Scientist: How does a binder grip a helix where greasy side chains sit among small polar ones, with acids around the edges? That is the problem posed by this site on a carrier domain-containing protein from Pseudomonas.

The target sequence is MEDKVLRLIEEAMEADEGSLSRGQNLDWDSIAVLTFMSLADEHLGKTLAANRLNGCKTVDDVITLVTEQ

The starting binder is SITVDQLADLLEAGKPSVFLNDLHDKFYAVKGDIPAQTAVLFAHLKVYRGAAAKVKASKSPDLKKGFRDLRKALIPLLEELFAELDKQAKANN

Backbone model:
């Protein structure tokens, strides 16, 4: 799950596969945030709130948000 | 619906506004229907992702310039549409 989420963050940011680490700060724009929401819906079956995604500072924050079930 | 190949052609022709106007018009055509508006956004972002992949694989300067122009205008449009969705959600509940 966590590695899958990381791959989707990389895809949303148009970053190379394997280029992001969990402690890395996310400097992502509205395109990346909304793209990740779309990818999470499609590939994880999860509906994420954009205001919560906007509150994430690091890759690890996003992984935590997605996996908090 | 604008396909990945059609968007690439528009970008290479210097016409990113056609895609932006399509998104804007379709989003507001279903104003008040949050699931339908979300589907419009996600469908356009899927096409955007496909075009981004074509741009990454391409050496065409016209395509790369069109894509940069698309991104510059897409960011504020997405922020507007997202703020509208948030406003509608608060008004509903």
């Amino acid at each position: 799950m966590e590695d899958k989420v990381l791959r989707l963050i990389e895809e949303a940011m148009e970053a190379d596969e394997g280029s992001l680490s969990r402690g890395q700060n996310l400097d992502w724009d509205s395109i990346a945030v909304l793209t990740f929401m779309s990818l999470a819906d499609e590939h994880l079956g999860k509906t994420l709130a954009a205001n919560r995604l906007n509150g994430c500072k690091t890759v690890d924050d996003v992984i935590t948000l997605v996996t908090e079930q | 619906s604008i396909t990945v190949d059609q968007l690439a052609d528009l970008l290479e022709a210097g016409k990113p506004s056609v895609f932006l106007n399509d998104l804007h018009d379709k989003f507001y055509a279903v104003k008040g229907d949050i699931p339908a508006q979300t589907a419009v956004l996600f469908a356009h972002l899927k096409v955007y992702r496909g075009a981004a992949a074509k741009v990454k694989a391409s050496k065409s300067p016209d395509l790369k310039k069109g894509f940069r122009d698309l991104r510059k205008a897409l960011i504020p449009l997405l922020e507007e549409l997202f703020a509208e969705l948030d406003k509608q959600a608060k008004a509903n509940n």

Colleague: The structures and outcomes here are all computed, with none measured. The binder lays its third and fourth helices against the target's Ile31, Leu34 and Met37, which are interspersed with Ser30, Thr35 and Ser38 and flanked by Asp29, Asp41 and Glu42.

Scientist: Binder Ile75, on the fourth helix, rests against target Asp29 and Ile31. Does swapping Ile75 to Met improve, impair or maintain binding?

Colleague: It likely maintains predicted binding. Met keeps those contacts and reaches target Ser30, apparently to little benefit. Ile stays.

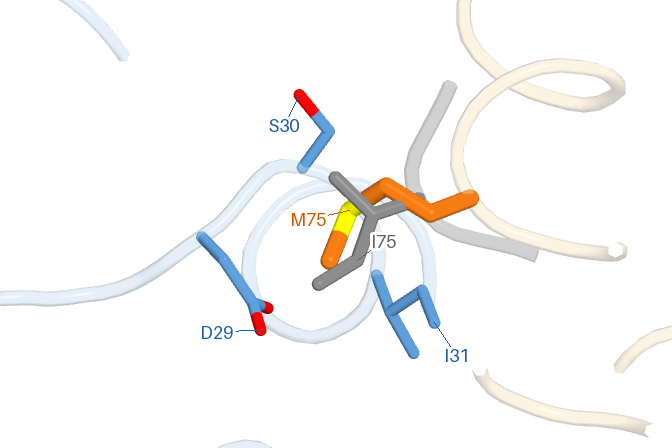
Ile75 to Met beside target Asp29, Ser30 and Ile31, with the old side chain gray, the new one orange and target residues blue. Dashes in these pictures mark polar contacts in a single prediction; the text goes by what most predictions agree on, which may be fewer bonds.

Scientist: How does Ile75 to Leu, against the same neighbors, alter the interaction?

Colleague: The modelled interaction is essentially unaltered. Leu also adds target Ser30, so the exact hydrophobic shape seems unimportant here. We keep the starting design.

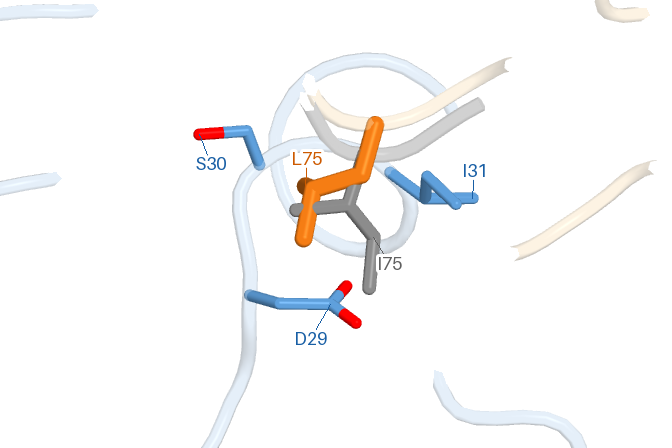
Ile75 to Leu beside target Asp29, Ser30 and Ile31.

Scientist: Further along that helix, binder Phe82 touches target Ala50. Does Phe82 to Ser strengthen or weaken binding?

Colleague: It is predicted to strengthen it, making this mutant the best design so far. Ser only grazes target Leu34, and binder Glu79 loses its hydrogen bond to target Ser30, so the contacts don't explain the gain.

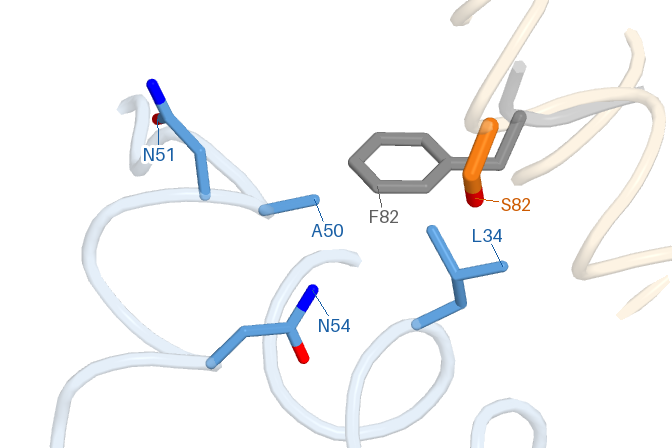
Phe82 to Ser with target Leu34, Ala50, Asn51 and Asn54.

Scientist: Binder Lys26, on the second helix, makes no lasting contact with the target. Would Lys26 to Ser be worth keeping?

Colleague: Not especially; predicted binding barely changes. Ser makes no lasting contact either, which probably explains the indifference.

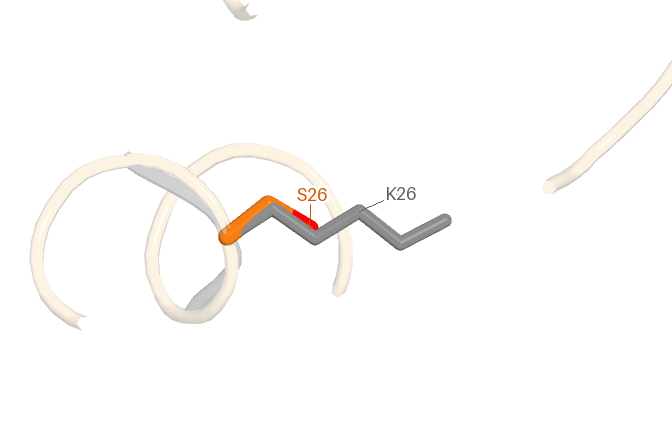
Lys26 to Ser, with no target residue near enough to draw.

Scientist: Binder Leu45, on the third helix, leans on target Leu34. What would you estimate for Leu45 to Asn?

Colleague: Predicted binding improves greatly, and this becomes the best design so far. Asn still touches target Leu34, but also meets Ser38 and hydrogen-bonds to Thr35. An amide probably suits these hydroxyl-bearing neighbors better than a hydrocarbon does.

The wider interface shifts too. Binder Leu41 and Phe42 now reach target Leu34, and position 75 gains a backbone hydrogen bond to target Ser30, while binder Tyr48 and Arg71 lose their polar links to target Glu14.

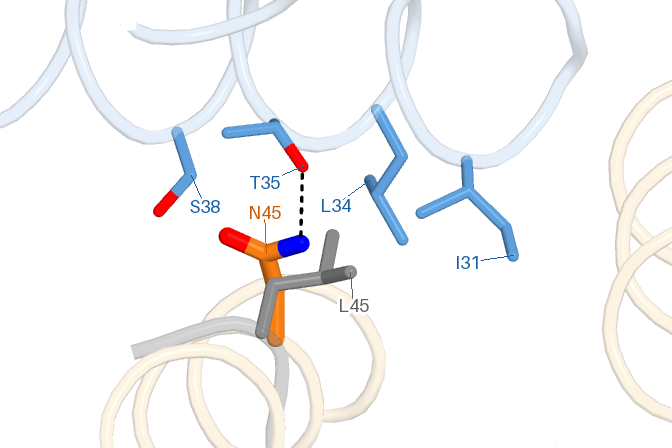
Leu45 to Asn with target Ile31, Leu34, Thr35 and Ser38.

Scientist: Binder Asp86, on the fourth helix, lies against target Asn51. What does Asp86 to Asn do to the interaction?

Colleague: It leaves the computed interaction about the same. Asn keeps the contact, suggesting that the charge is dispensable. Asp stays.

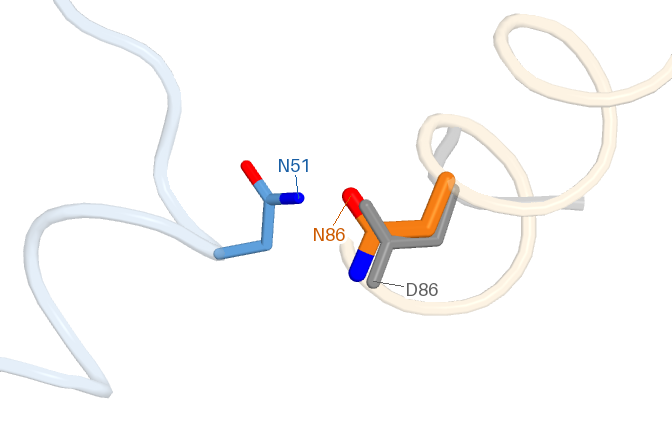
Asp86 to Asn beside target Asn51.

Scientist: Consider Ile75 to Lys together with Ser82 to Phe. Binder Ile75 touches target Asp29 and Ile31, with that backbone bond to Ser30, while binder Ser82 just brushes target Ala50. Stronger or weaker?

Colleague: Predicted to be stronger, so both swaps enter the best design so far. Lys keeps the old contacts and adds a salt bridge to target Asp29. Phe now nestles among target Ser30, Val33, Leu34, Met37 and Ala50.

Either could contribute. Removing this same ring helped earlier, so its value may depend on the surrounding interface, which has shifted since Asn45 arrived.

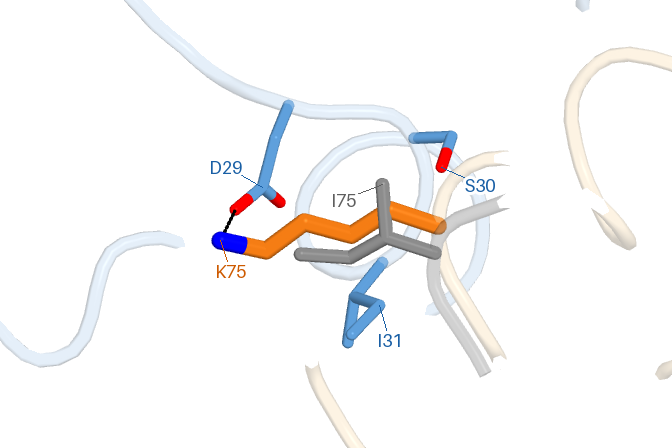
Ile75 to Lys beside target Asp29, Ser30 and Ile31.

Scientist: Binder Arg49, on the third helix, touches target Thr35, hydrogen-bonds to Ser38 and forms a salt bridge with Glu42. Is Arg49 to Lys worth adopting?

Colleague: Not particularly; expected binding hardly moves. Lys retains only the contact with target Thr35, so those polar links may contribute less than their appearance suggests. Arg remains.

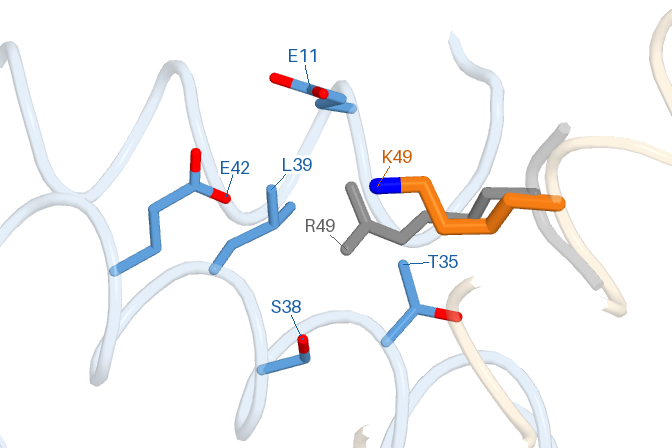
Arg49 to Lys with target Thr35, Ser38 and Glu42.

Scientist: Binder Leu78, on the fourth helix, sits against target Ser30, Ile31 and Leu34. Does Leu78 to Ile improve, impair or maintain binding?

Colleague: The prediction is that it maintains it. Ile covers the same residues, presumably offering an equivalent greasy surface. We keep Leu.

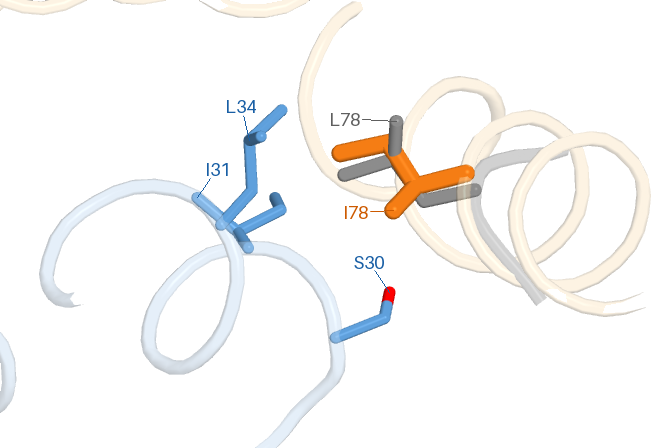
Leu78 to Ile against target Ser30, Ile31 and Leu34.

Scientist: Binder Phe42, on the third helix, spans target Leu34, Met37, Ser38 and Asp41. How does Phe42 to Val alter the interaction?

Colleague: The modelled interaction is diminished, so Phe stays. Val reaches only target Ser38, and binder Phe82 also loses touch with target Met37. Val seems unable to reproduce the ring's fit across the hydrophobic patch.

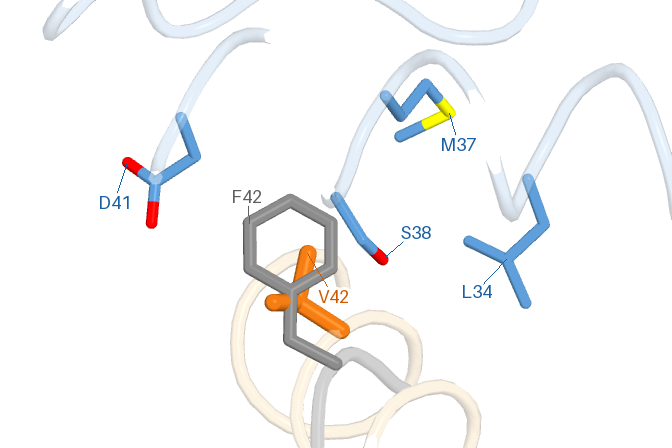
Phe42 to Val with target Leu34, Met37, Ser38 and Asp41.

Scientist: Binder Arg71, on the fourth helix, pairs with target Asp29 and rests on Ile31. Does Arg71 to Lys strengthen or weaken binding?

Colleague: Neither; predicted binding stays about the same, and Arg is retained. Lys touches target Ile31 but loses the salt bridge. Perhaps binder Lys75 already balances that acid well enough.

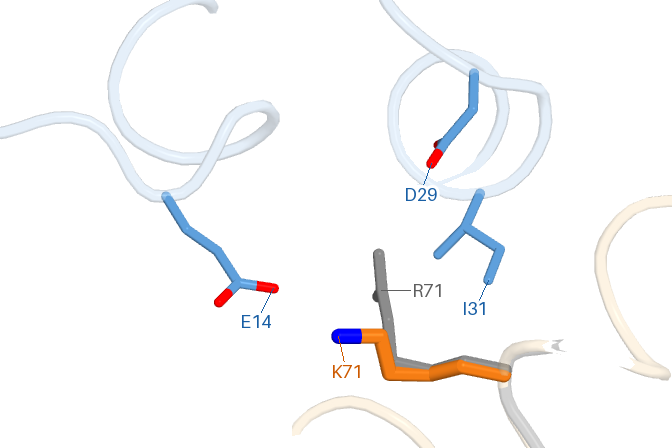
Arg71 to Lys with target Glu14, Asp29 and Ile31.

Scientist: What about Lys75 to Ile with Asp86 to Glu? Binder Lys75 bridges to target Asp29 and touches Ile31, and binder Asp86 now hydrogen-bonds to target Asn51. Would the pair be worth keeping?

Colleague: Not especially; computed binding barely changes, so neither is kept. Both positions hold their packing, but the salt bridge and the bond to target Asn51 disappear. This hints that Phe82 mattered more than Lys75 in their joint gain, though the accompanying Glu swap clouds the comparison.

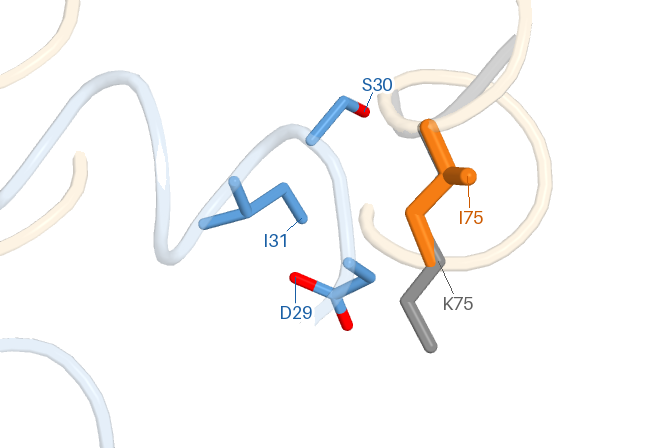
Lys75 to Ile beside target Asp29, Ser30 and Ile31.

Scientist: Take Phe42 to Trp with Leu74 to Tyr. Binder Phe42 covers target Leu34, Met37, Ser38 and Asp41, while binder Leu74, on the fourth helix, touches target Ile31. What is your estimate?

Colleague: Predicted binding is severely impaired, and both swaps are dropped. Tyr still touches target Ile31, but Trp keeps only Ser38 and Asp41, and binder Phe82 loses target Met37. The larger ring may fit the patch poorly, although this mutant can't separate the swaps.

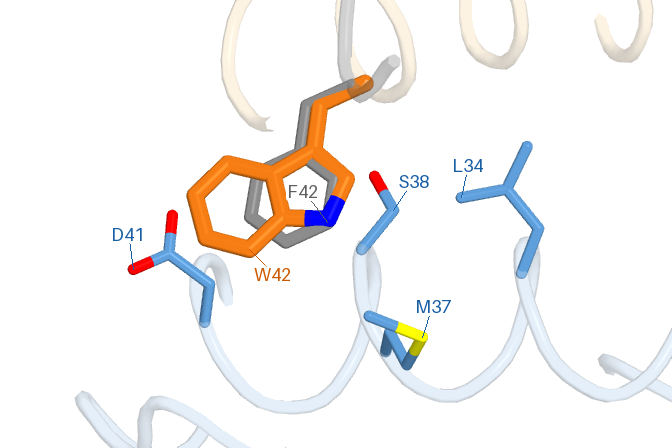
Phe42 to Trp with target Leu34, Met37, Ser38 and Asp41.

Scientist: Binder Leu23, on the second helix, has no persistent target contact, whereas Phe42 spans that patch. How does Leu23 to Tyr with Phe42 to Ile alter the interaction?

Colleague: The predicted interaction is sharply diminished, so neither is adopted. Tyr skims target Leu34, while Ile misses both Leu34 and Met37. Binder Arg71 loses its salt bridge to target Asp29, though binder Lys46 gains one to target Asp41.

Again the blame can't be divided, but Val, Trp and Ile at position 42 all give up the same hydrophobic partners, which points to a need for Phe's shape.

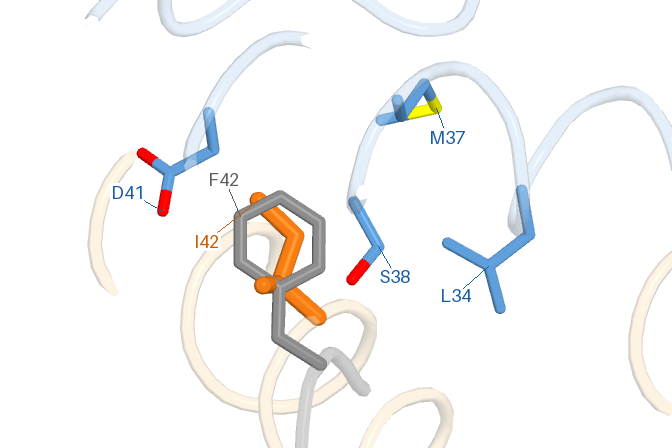
Phe42 to Ile with target Leu34, Met37, Ser38 and Asp41.

Scientist: Binder Leu74 rests on target Ile31. Does Leu74 to Lys strengthen or weaken binding?

Colleague: Neither, in the prediction, and Leu stays. Lys still touches target Ile31, plausibly through the hydrocarbon stretch of its side chain. Binder Arg49 trades its hydrogen bond to target Ser38 for a salt bridge to Glu11, and binder Asn45 loses some packing, with little net effect.

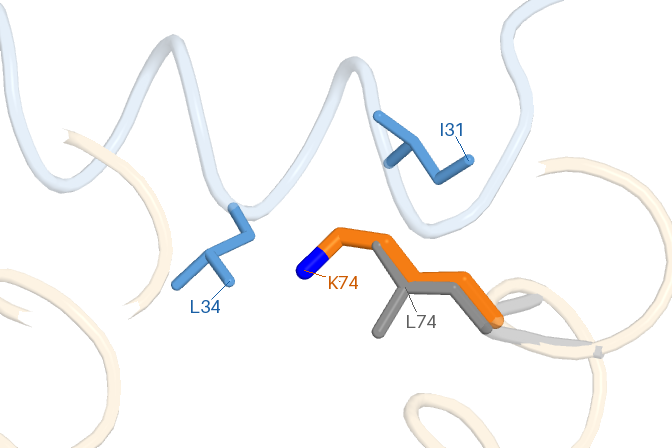
Leu74 to Lys with target Ile31 and Leu34.

Scientist: Binder Lys75 has its salt bridge to target Asp29, contact with Ile31 and backbone bond to Ser30. Would Lys75 to Asn be worth keeping?

Colleague: Not especially; modelled binding is little changed, so Lys remains. Asn hydrogen-bonds to target Asp29 and to the backbone of Ser30 and Ile31. A positive charge appears optional here.

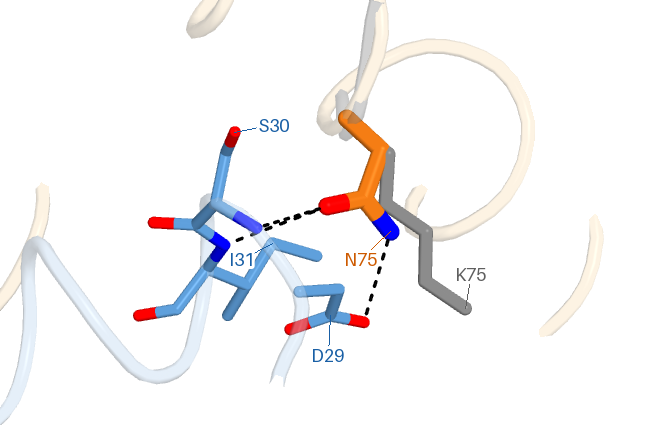
Lys75 to Asn beside target Asp29, Ser30 and Ile31.

Scientist: Given binder Leu74's contact with target Ile31, does Leu74 to Phe improve, impair or maintain binding?

Colleague: It is expected to maintain it, and Leu stays. Phe touches the same target residue. Since a ring is tolerated here, Trp42 looks the likelier culprit in the mutant that also carried Tyr74, although Tyr's hydroxyl is untested alone.

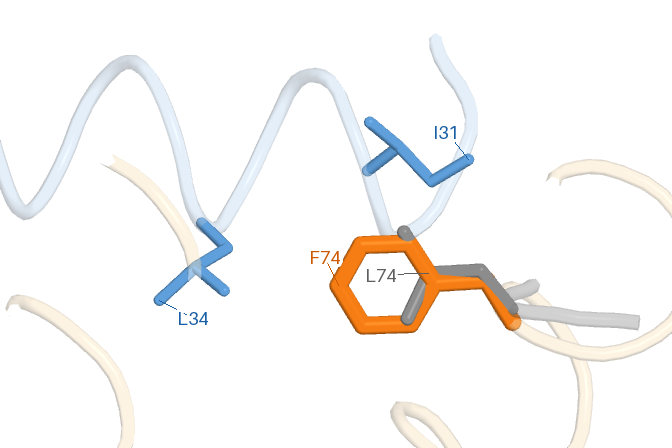
Leu74 to Phe with target Ile31 and Leu34.

Scientist: Which design comes out best overall?

Colleague: The one carrying Leu45 to Asn and Ile75 to Lys, with Phe82 restored. Its predicted binding is far better than the starting design's, and its interface is modelled with confidence.

Its sequence is SITVDQLADLLEAGKPSVFLNDLHDKFYAVKGDIPAQTAVLFAHNKVYRGAAAKVKASKSPDLKKGFRDLRKALKPLLEELFAELDKQAKANN

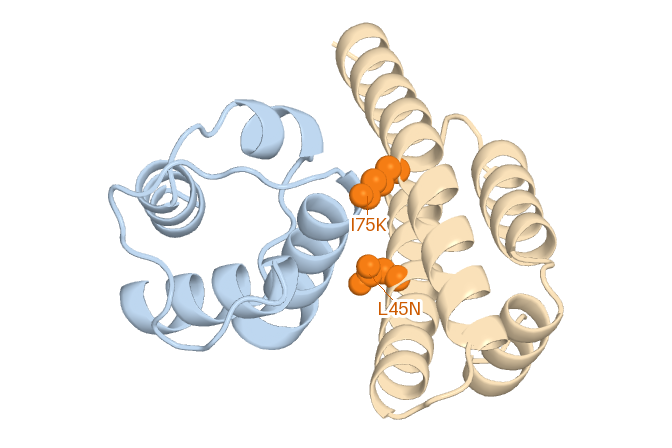
The final complex, with the target pale blue, the binder pale orange and the side chains that differ from the start as orange spheres.

Scientist: So what does this target want from a binder?

Colleague: The predictions favor a hydrophobic center with a well-placed polar partner beside it. On the binder, that means Phe42 across target Leu34 and Met37, and Asn45 hydrogen-bonding to target Thr35. Binder position 78 takes Leu or Ile against target Ile31 and Leu34. Binder Phe82 joins the hydrophobic patch in the final design, though Ser was preferred in the starting one.

The edges are more forgiving. Binder positions 49 and 71 accept Arg or Lys, while 74, 75 and 86 tolerate varied side chains, and no individual salt bridge tested looks essential. The predictions argue against putting Leu back at position 45, and against replacing Phe42 with anything that loses hold of target Leu34 and Met37.